# Swapping residues in a minibinder against a putative pre-16S rRNA nuclease

The target is a putative pre-16S rRNA nuclease from Bacillota, and the sequence used here may be a single domain of the protein.

Target sequence: MFKPVLGLDLGLNTLGIAVSRSGHLVTGLANLHFPRGQFASAYTAVVKLAEKEMVGTIVLGRPCYPSGDPTEMTFVAEEFAKVLRTQLDRAGLNRVEIQLQDEQGSTLEAAANLHELGLNAKKQKPMIDRAAAEVILTRWLGDHGYDIWR

The starting design is a helical minibinder of 91 residues.

Starting sequence: MSRRERILKIYQSVKPILIKAIQFDLYDELSESDIEELEKSIRRMEELLEEDPDNSEEQRLFVRMFRFANTLLGIVEEEFEEVEEKKRRAA

In silico complex, binder last:
């Protein structure tokens, strides 16, 4: 039986969230906002969603340079994953996996996807982080052989 | 009513509400209950899509309708929360 998957796009001030409940469809859920580097509310929200959606895997975007070298955000994402692991375990969600997914160009692809829906740039702007999470999750599902409805 | 007809009926019901709210900045005229009902309706579209696991052109059309509605809902939710936060600060 398929277990839902969360996709996460972490920034210093934001968290974009998407879900796939079937492996076929990727659904944007949320854009969270928080003070720079203060991730407490983000951890709480992800744990609640993982429980509510009965998630099997959380896919976190892994930013890096095209060379594969880490950026500052690479280390931030890796630390987020470590703390999230602890928070999930404390909530009794120790079977939820966390996986990192390469997200090169995810923001640009997110903008193109929103443009394809016919939304003007002004209406697209608040949705970019959520759309980037959709891109990250779509890539992960594709890499894992799921039949994604495009 | 068929699955396809139910999907289309939901879309035709929710899309005008969401577009009107966005076009005319009517976020303060929506209640939390209104938002919740829109969320449930759009979640129902998603459930109906997933009940028929085909990847036909018709299914892809309905998926695009769902994505559009869900994106409009996301915009409305962001703006609604900003309005409600301002009200909380003023209180």
């Amino acid at each position: 039986m398929f277990k839902p998957v969360l996709g996460l796009d972490l920034g210093l001030n934001t968290l974009g969230i998407a879900v796939s409940r079937s492996g076929h469809l990727v659904t944007g859920l949320a854009n969270l906002h928080f003070p720079r580097g203060q991730f407490a509310s983000a951890y709480t929200a992800v744990v609640k969603l993982a429980e509510k959606e009965m998630v099997g895997t959380i896919v976190l975007g892994r930013p890096c340079y095209p060379s594969g070298d880490p950026t500052e955000m690479t280390f931030v994402a890796e630390e987020f994953a470590k703390v999230l692991r602890t928070q999930l375990d404390r909530a009794g969600l120790n079977r939820v996996e966390i996986q990192l997914q390469d997200e090169q160009g995810s923001t640009l692809e997110a903008a193109a996807n929103l443009h394809e829906l016919g939304l003007n740039a002004k209406k697209q702007k608040p949705m970019i982080d959520r759309a980037a999470a959709e891109v990250i999750l779509t890539r992960w599902l594709g890499d894992h052989g799921y039949d994604i409805w495009r | 009513m068929s699955r396809r007809e139910r999907i289309l009926k939901i879309y035709q019901s929710v899309k005008p509400i969401l577009i009107k709210a966005i076009q005319f900045d009517l976020y303060d005229e929506l209640s939390e209950s209104d938002i919740e009902e829109l969320e449930k309706s759009i979640r129902r579209m998603e459930e109906l899509l997933e009940e028929d696991p085909d990847n036909s052109e018709e299914q892809r059309l309905f998926v695009r309708m769902f994505r559009f509605a869900n994106t409009l809902l996301g915009i409305v939710e962001e703006e609604f929360e900003e309005v409600e936060e301002k009200k909380r600060r003023a209180a």

The target's site includes a loop and adjoining strand residues from R21 to H33, a mostly helical stretch from L114 to R130, and the tail from D147 to R150. Binder helix 2 lies by target R21 to T27, the following binder loop meets the tail, and helix 3 runs from there across to target K123 and M127.

All structures and outcomes here are model predictions, and experiments might show something different. Each design is built on the template, meaning the best design so far, and compared with it. Swaps always refer to binder residues.

## 1. E46D/E50K

With E46D/E50K in helix 2, the design is much less likely to bind, by the model. In the template, binder E46 forms a salt bridge with target R21, hydrogen-bonds to T27 and rests against L25. Binder E50 hydrogen-bonds to target S22 and leans on W149. The variant cannot be placed reliably, so its contacts are unknown. Aspartate may be too short to reach both polar partners, and lysine brings positive charge near target R21, but the two effects cannot be separated.

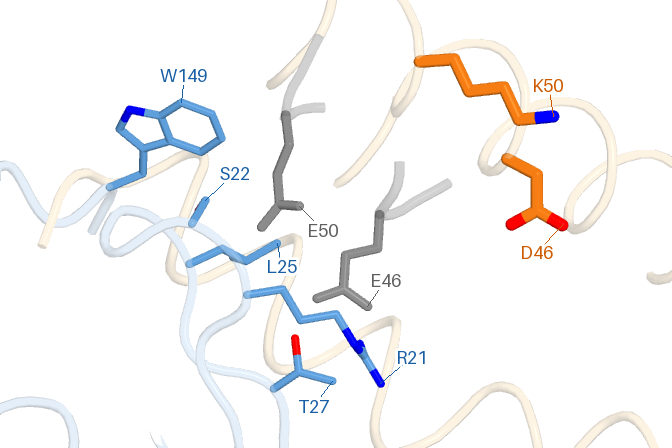
E46D/E50K laid onto the template's pose near target R21, S22, L25, T27 and W149, with old side chains in gray, new ones in orange and target residues in blue. Each close-up shows one of several predicted models, with close polar atoms joined by dashes; some don't hold up in repeat predictions, and the text doesn't count them.

## 2. F66P

F66P, in helix 3, makes predicted binding far less likely. Binder F66 lies against target L25 and T27, and the model finds no dependable pose once it is replaced. Proline removes the ring and also lacks the backbone NH that a helix needs, so it probably distorts the binder's main contact helix.

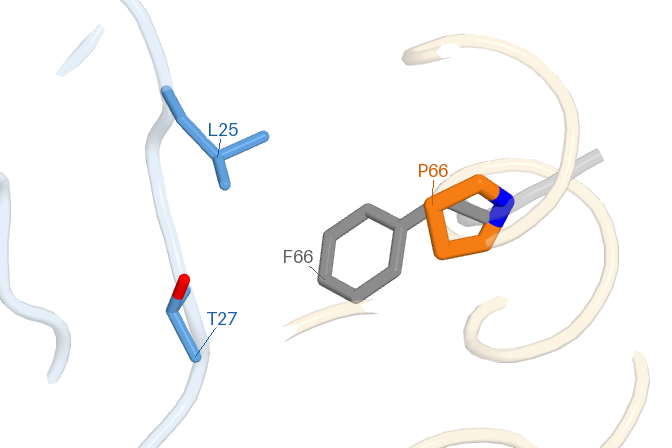
F66P beside target L25 and T27.

## 3. R43Y/R67Y

The model rates R43Y/R67Y as less likely to bind. In helix 2, binder Y43 still touches target R21 and removes a pairing of like charges. In helix 3, R67 donates a hydrogen bond to the backbone of target W149, whereas Y67 finds no lasting partner. Binder D54 also loses its backbone bond to that tryptophan, and E46 slips off target L25, which binder L49 now touches. A looser hold on the tail may outweigh any relief of repulsion.

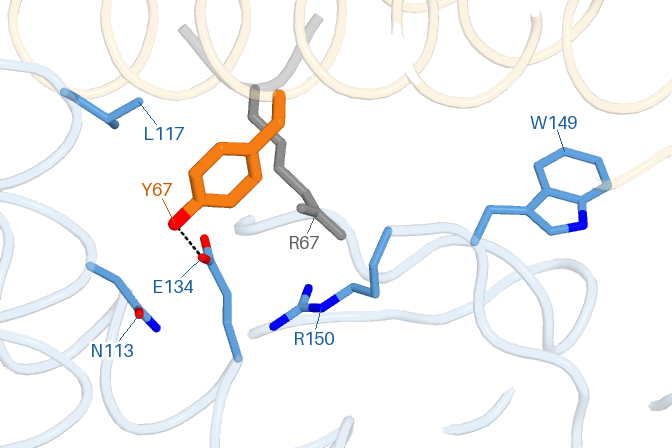
R67Y with target N113, L117, E134, W149 and R150.

## 4. E50N/N70D

The modelled chance of binding drops sharply with E50N/N70D. Binder N50 keeps the hydrogen bond to target S22 but no longer reaches W149, and binder loop residues D54 and N55 lose their hold on the tail. In helix 3, D70 keeps the bonds N70 makes to target G28 and R130. It adds a salt bridge with R130, but sits near the like charge of target E134. That repulsion or the released tail could explain the drop.

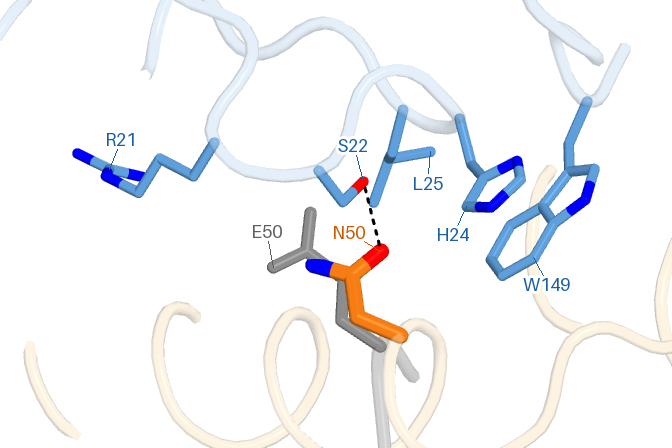
E50N among target R21, S22, H24, L25 and W149.

## 5. I75L

I75L, in helix 3, is more likely to bind, by the model. Binder L75 lies against target K123 and M127 just as isoleucine does, and binder E78 gains contact with target N31. The contacts say little about the cause. Leucine favors helices more than β-branched isoleucine does, and may fit these long side chains better. This design becomes the template.

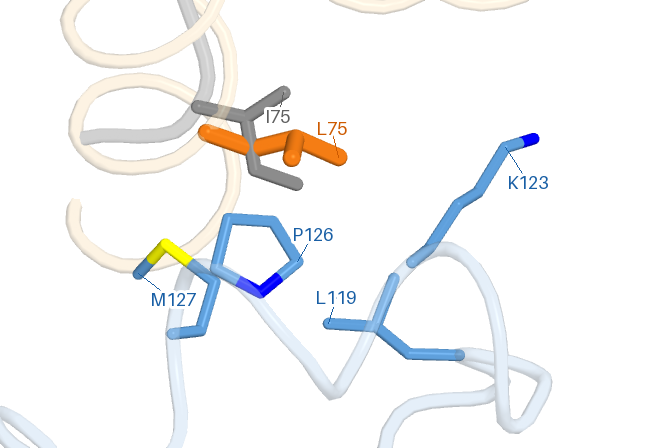
I75L with target L119, K123, P126 and M127.

## 6. F66H/L72F

Predicted binding becomes more likely with F66H/L72F, both in helix 3. Binder H66 stays against target T27 but gives up L25. Binder L72 has no stable partner, while the larger F72 reaches target L119. This new hydrophobic contact is a plausible source of the gain, though neither swap is tested alone. Binder R67 loses its bond to the backbone of target W149, so that bond appears dispensable here. Both swaps enter the template.

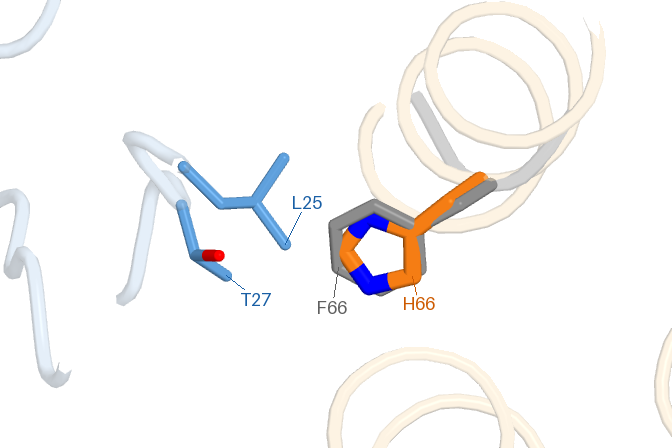
F66H beside target L25 and T27.

## 7. N55K/Q59M

N55K/Q59M leaves the design much less likely to bind in the model. Binder N55, in the loop, hydrogen-bonds to target D147 and lies against W149, which Q59 in helix 3 also touches. K55 only grazes D147 despite its opposite charge, and M59 makes no lasting contact. The bond from binder E50 to target S22 goes too, as does the contact of binder R60 with target R150. The tail seems to need well-placed groups more than added charge or hydrophobicity.

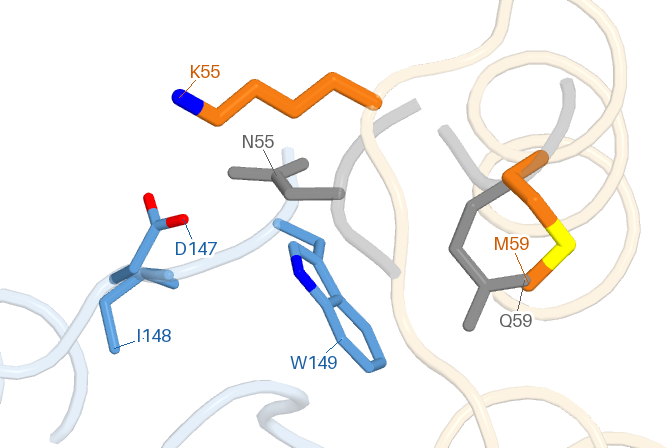
N55K/Q59M near target D147, I148 and W149.

## 8. L49M

With L49M in helix 2, the design is about as likely to bind as the template, by the model. Binder L49 only brushes target L25 and W149, while the longer methionine settles against L25. Binder R67 also picks up target L117. These added contacts bring no clear benefit, and the template keeps leucine.

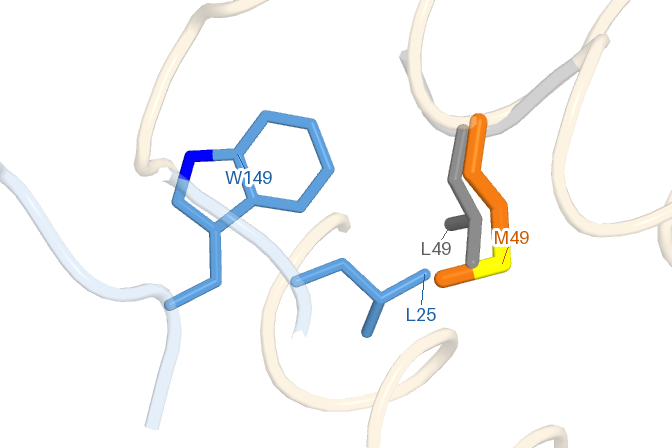
L49M with target L25 and W149.

## 9. R43K/F68P

The model finds R43K/F68P far less likely to bind. Binder K43 loses the contact that arginine has with target R21. P68 still touches target L117, as F68 does, but puts a proline within helix 3. Distant contacts loosen as well: binder E50 no longer rests on target S22 and W149, and E78 leaves target P126. This spread would fit a bent helix, although R43K may contribute.

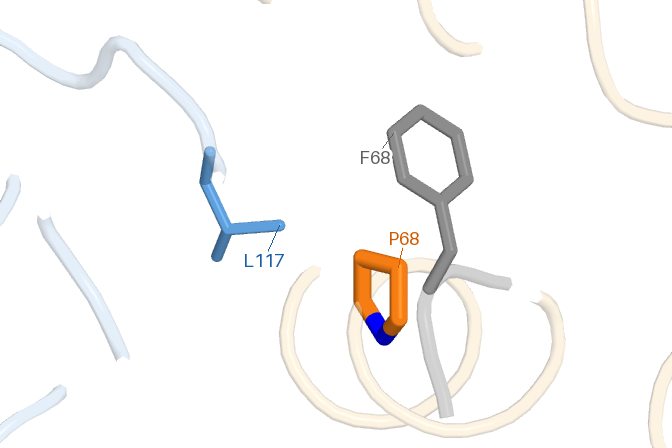
F68P next to target L117.

## 10. R60F/T71S

For R60F/T71S, both in helix 3, the computed likelihood of binding falls steeply. In the template, binder R60 lies along target R150 and T71 touches target L117. The variant has no trustworthy pose. Serine lacks the methyl group that probably suits the leucine, and phenylalanine may fit poorly at the charged end of the tail. Either could be responsible.

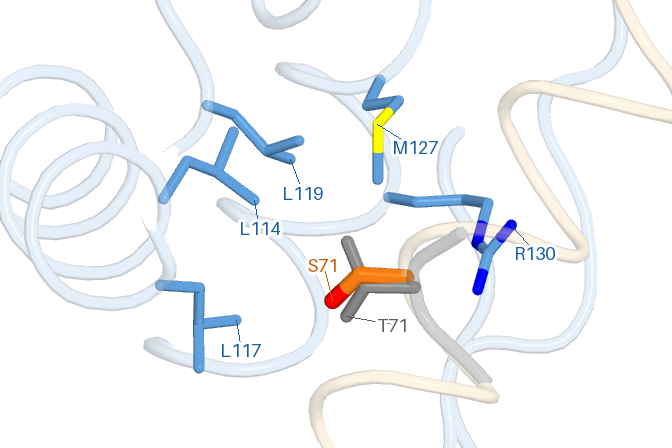
T71S among target L114, L117, L119, M127 and R130.

## 11. I19E/F68K

I19E/F68K raises the predicted likelihood of binding. Binder position 19, in helix 1, has no stable target contact before or after. In helix 3, K68 touches target L117 as phenylalanine does, presumably through the hydrocarbon part of its side chain. The contacts do not explain the gain, but they show that position 68 can meet L117 without a ring. Both swaps are carried forward.

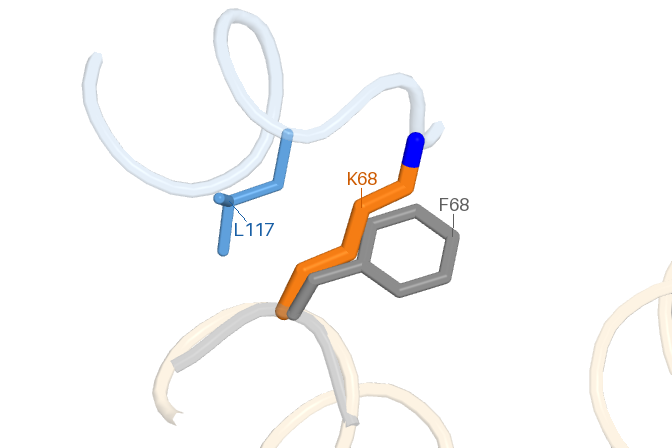
F68K next to target L117.

## 12. E50W/N70S

By the model, E50W/N70S is less likely to bind. Binder W50 touches target S22 but loses the hydrogen bond to it and the contact with W149. S70 bonds to target R130 but, being shorter than asparagine, no longer reaches the backbone of G28. The bonds from binder E46 to target T27 and from binder N55 to target D147 also disappear. New contacts from binder L49 and L75 apparently do not make up for this thinner polar network.

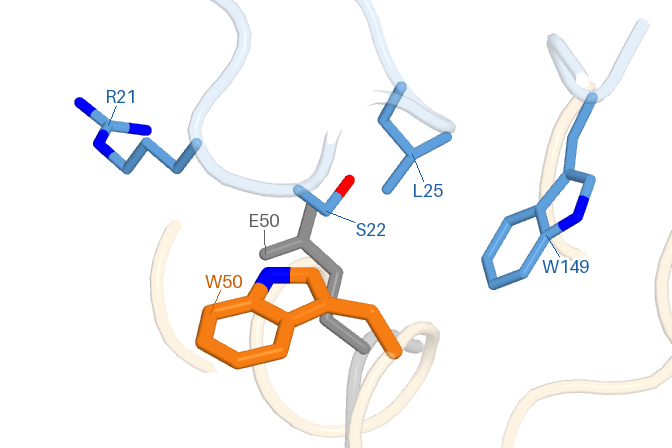
E50W with target R21, S22, L25 and W149.

## 13. E50K/D54P

E50K/D54P gives a design that is much less likely to bind, according to the model. Binder K50 has no stable contact where glutamate meets target S22 and W149. In the loop, P54 touches target W149 but loses the backbone hydrogen bond that D54 makes. The pose shifts: binder L49, F62 and V63 gain contacts with the tail, while binder I22, R43 and E46 leave target K123, R21 and L25, respectively. Every design that replaces E50 fares worse, suggesting that glutamate's length and charge suit this spot, though it is never swapped alone.

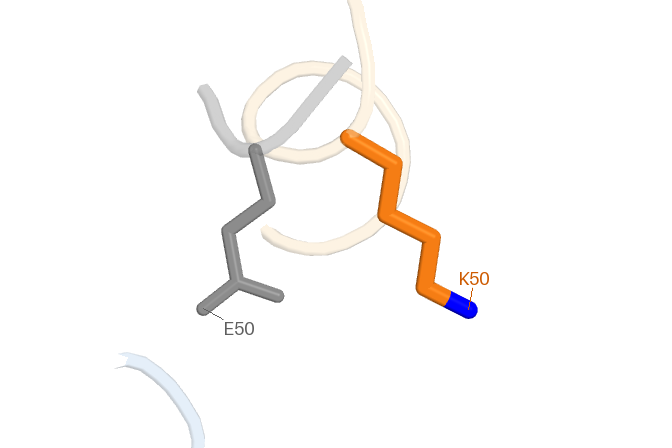
E50K, with the old binder laid onto the new pose and no target residue close enough to be drawn.

## 14. R64N

R64N, in helix 3, leaves the modelled chance of binding essentially unchanged. Binder R64 hydrogen-bonds to the backbone of target R150, whereas the shorter N64 only skims target L117. That bond at the tip of the tail seems to add little. The template retains arginine.

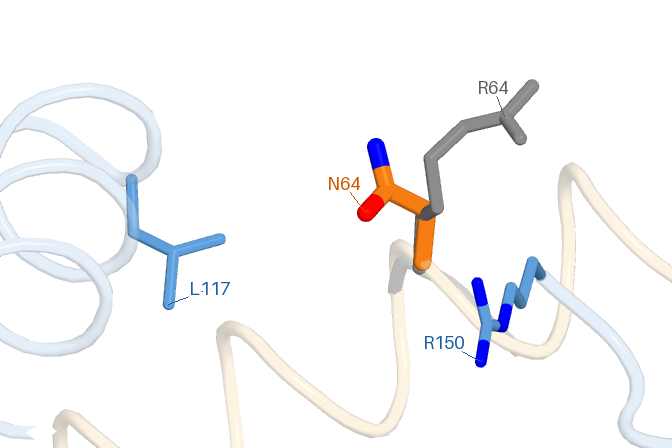
R64N with target L117 and R150.

## 15. E78W

The model sees E78W, in helix 3, as neither more nor less likely to bind. Binder E78 hydrogen-bonds to target H33 and touches P126, while tryptophan lies against both without the bond. The ring may offset the lost bond, or the position may matter little. The swap is not kept.

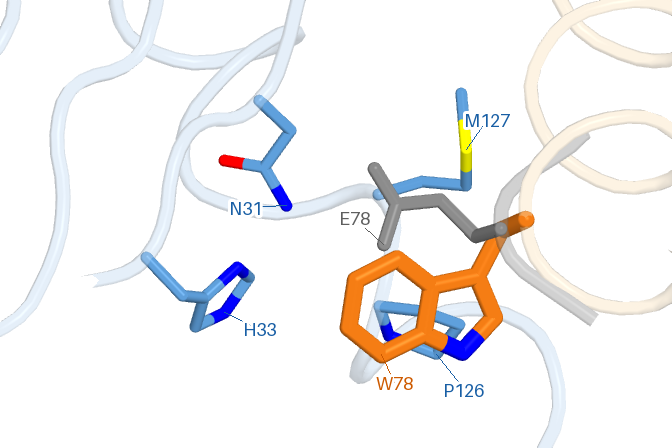
E78W near target N31, H33, P126 and M127.

## 16. E77R/E78A

With E77R/E78A in helix 3, predicted binding is about as likely as before. Binder position 77 has no lasting target contact with either charge. A78 gives up the bond to target H33 and is only just within reach of P126. Since both alanine and tryptophan are tolerated, position 78 probably contributes little. The template stays as it is.

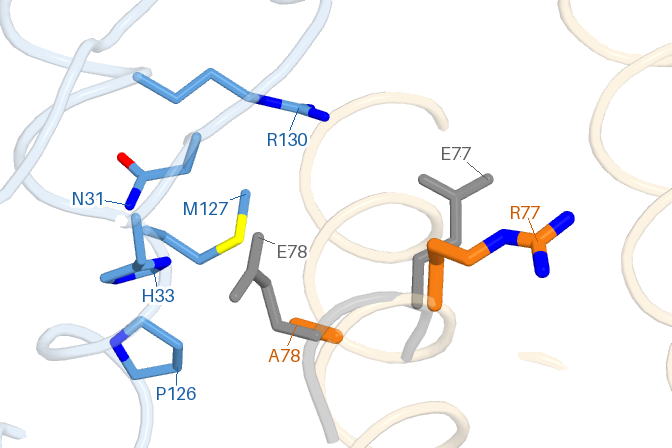
E77R/E78A near target N31, H33, P126, M127 and R130.

## The resulting binder

The best design is number 11, which carries I19E/F66H/F68K/L72F/I75L. By the model, it is far more likely to bind than the starting design, and its interface is predicted with confidence.

Final sequence: MSRRERILKIYQSVKPILEKAIQFDLYDELSESDIEELEKSIRRMEELLEEDPDNSEEQRLFVRMHRKANTFLGLVEEEFEEVEEKKRRAA

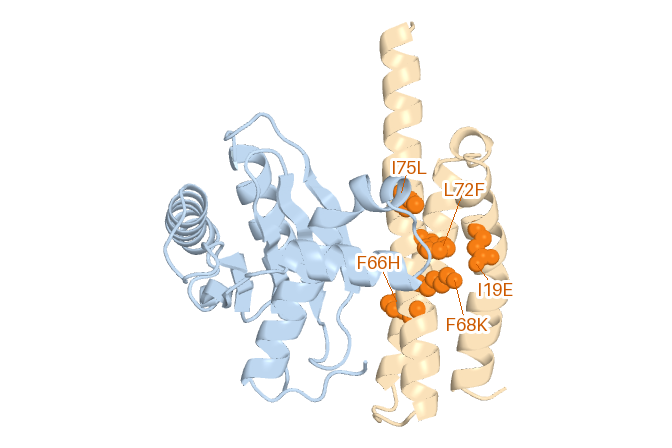
The final complex, with the target in pale blue, the binder in pale orange and side chains that differ from the start as orange spheres.

## What this target wants

The predictions favor a polar network at one end of the interface. Binder E46 pairs with target R21 and T27, and E50 with target S22 and W149. Binder D54, N55 and Q59 hold the tail around target D147 and W149, with V63 against target L25 and W149. Further along, the neutral amide of binder N70 reaches the backbone of target G28 while its own backbone bonds to R130. The evidence for these preferences comes from paired swaps, so each residue's share is uncertain.

At the other end, the predictions favor hydrocarbon against target L117, L119, K123 and M127. The best design supplies it through binder K68, T71, F72 and L75, of which only leucine's benefit is shown in isolation. Binder positions 49, 64, 77 and 78 appear tolerant.

The modelled results argue against proline in helix 3, lysine at binder position 50, and swaps that release the target's tail, even when they offer a new salt bridge or more hydrophobic surface.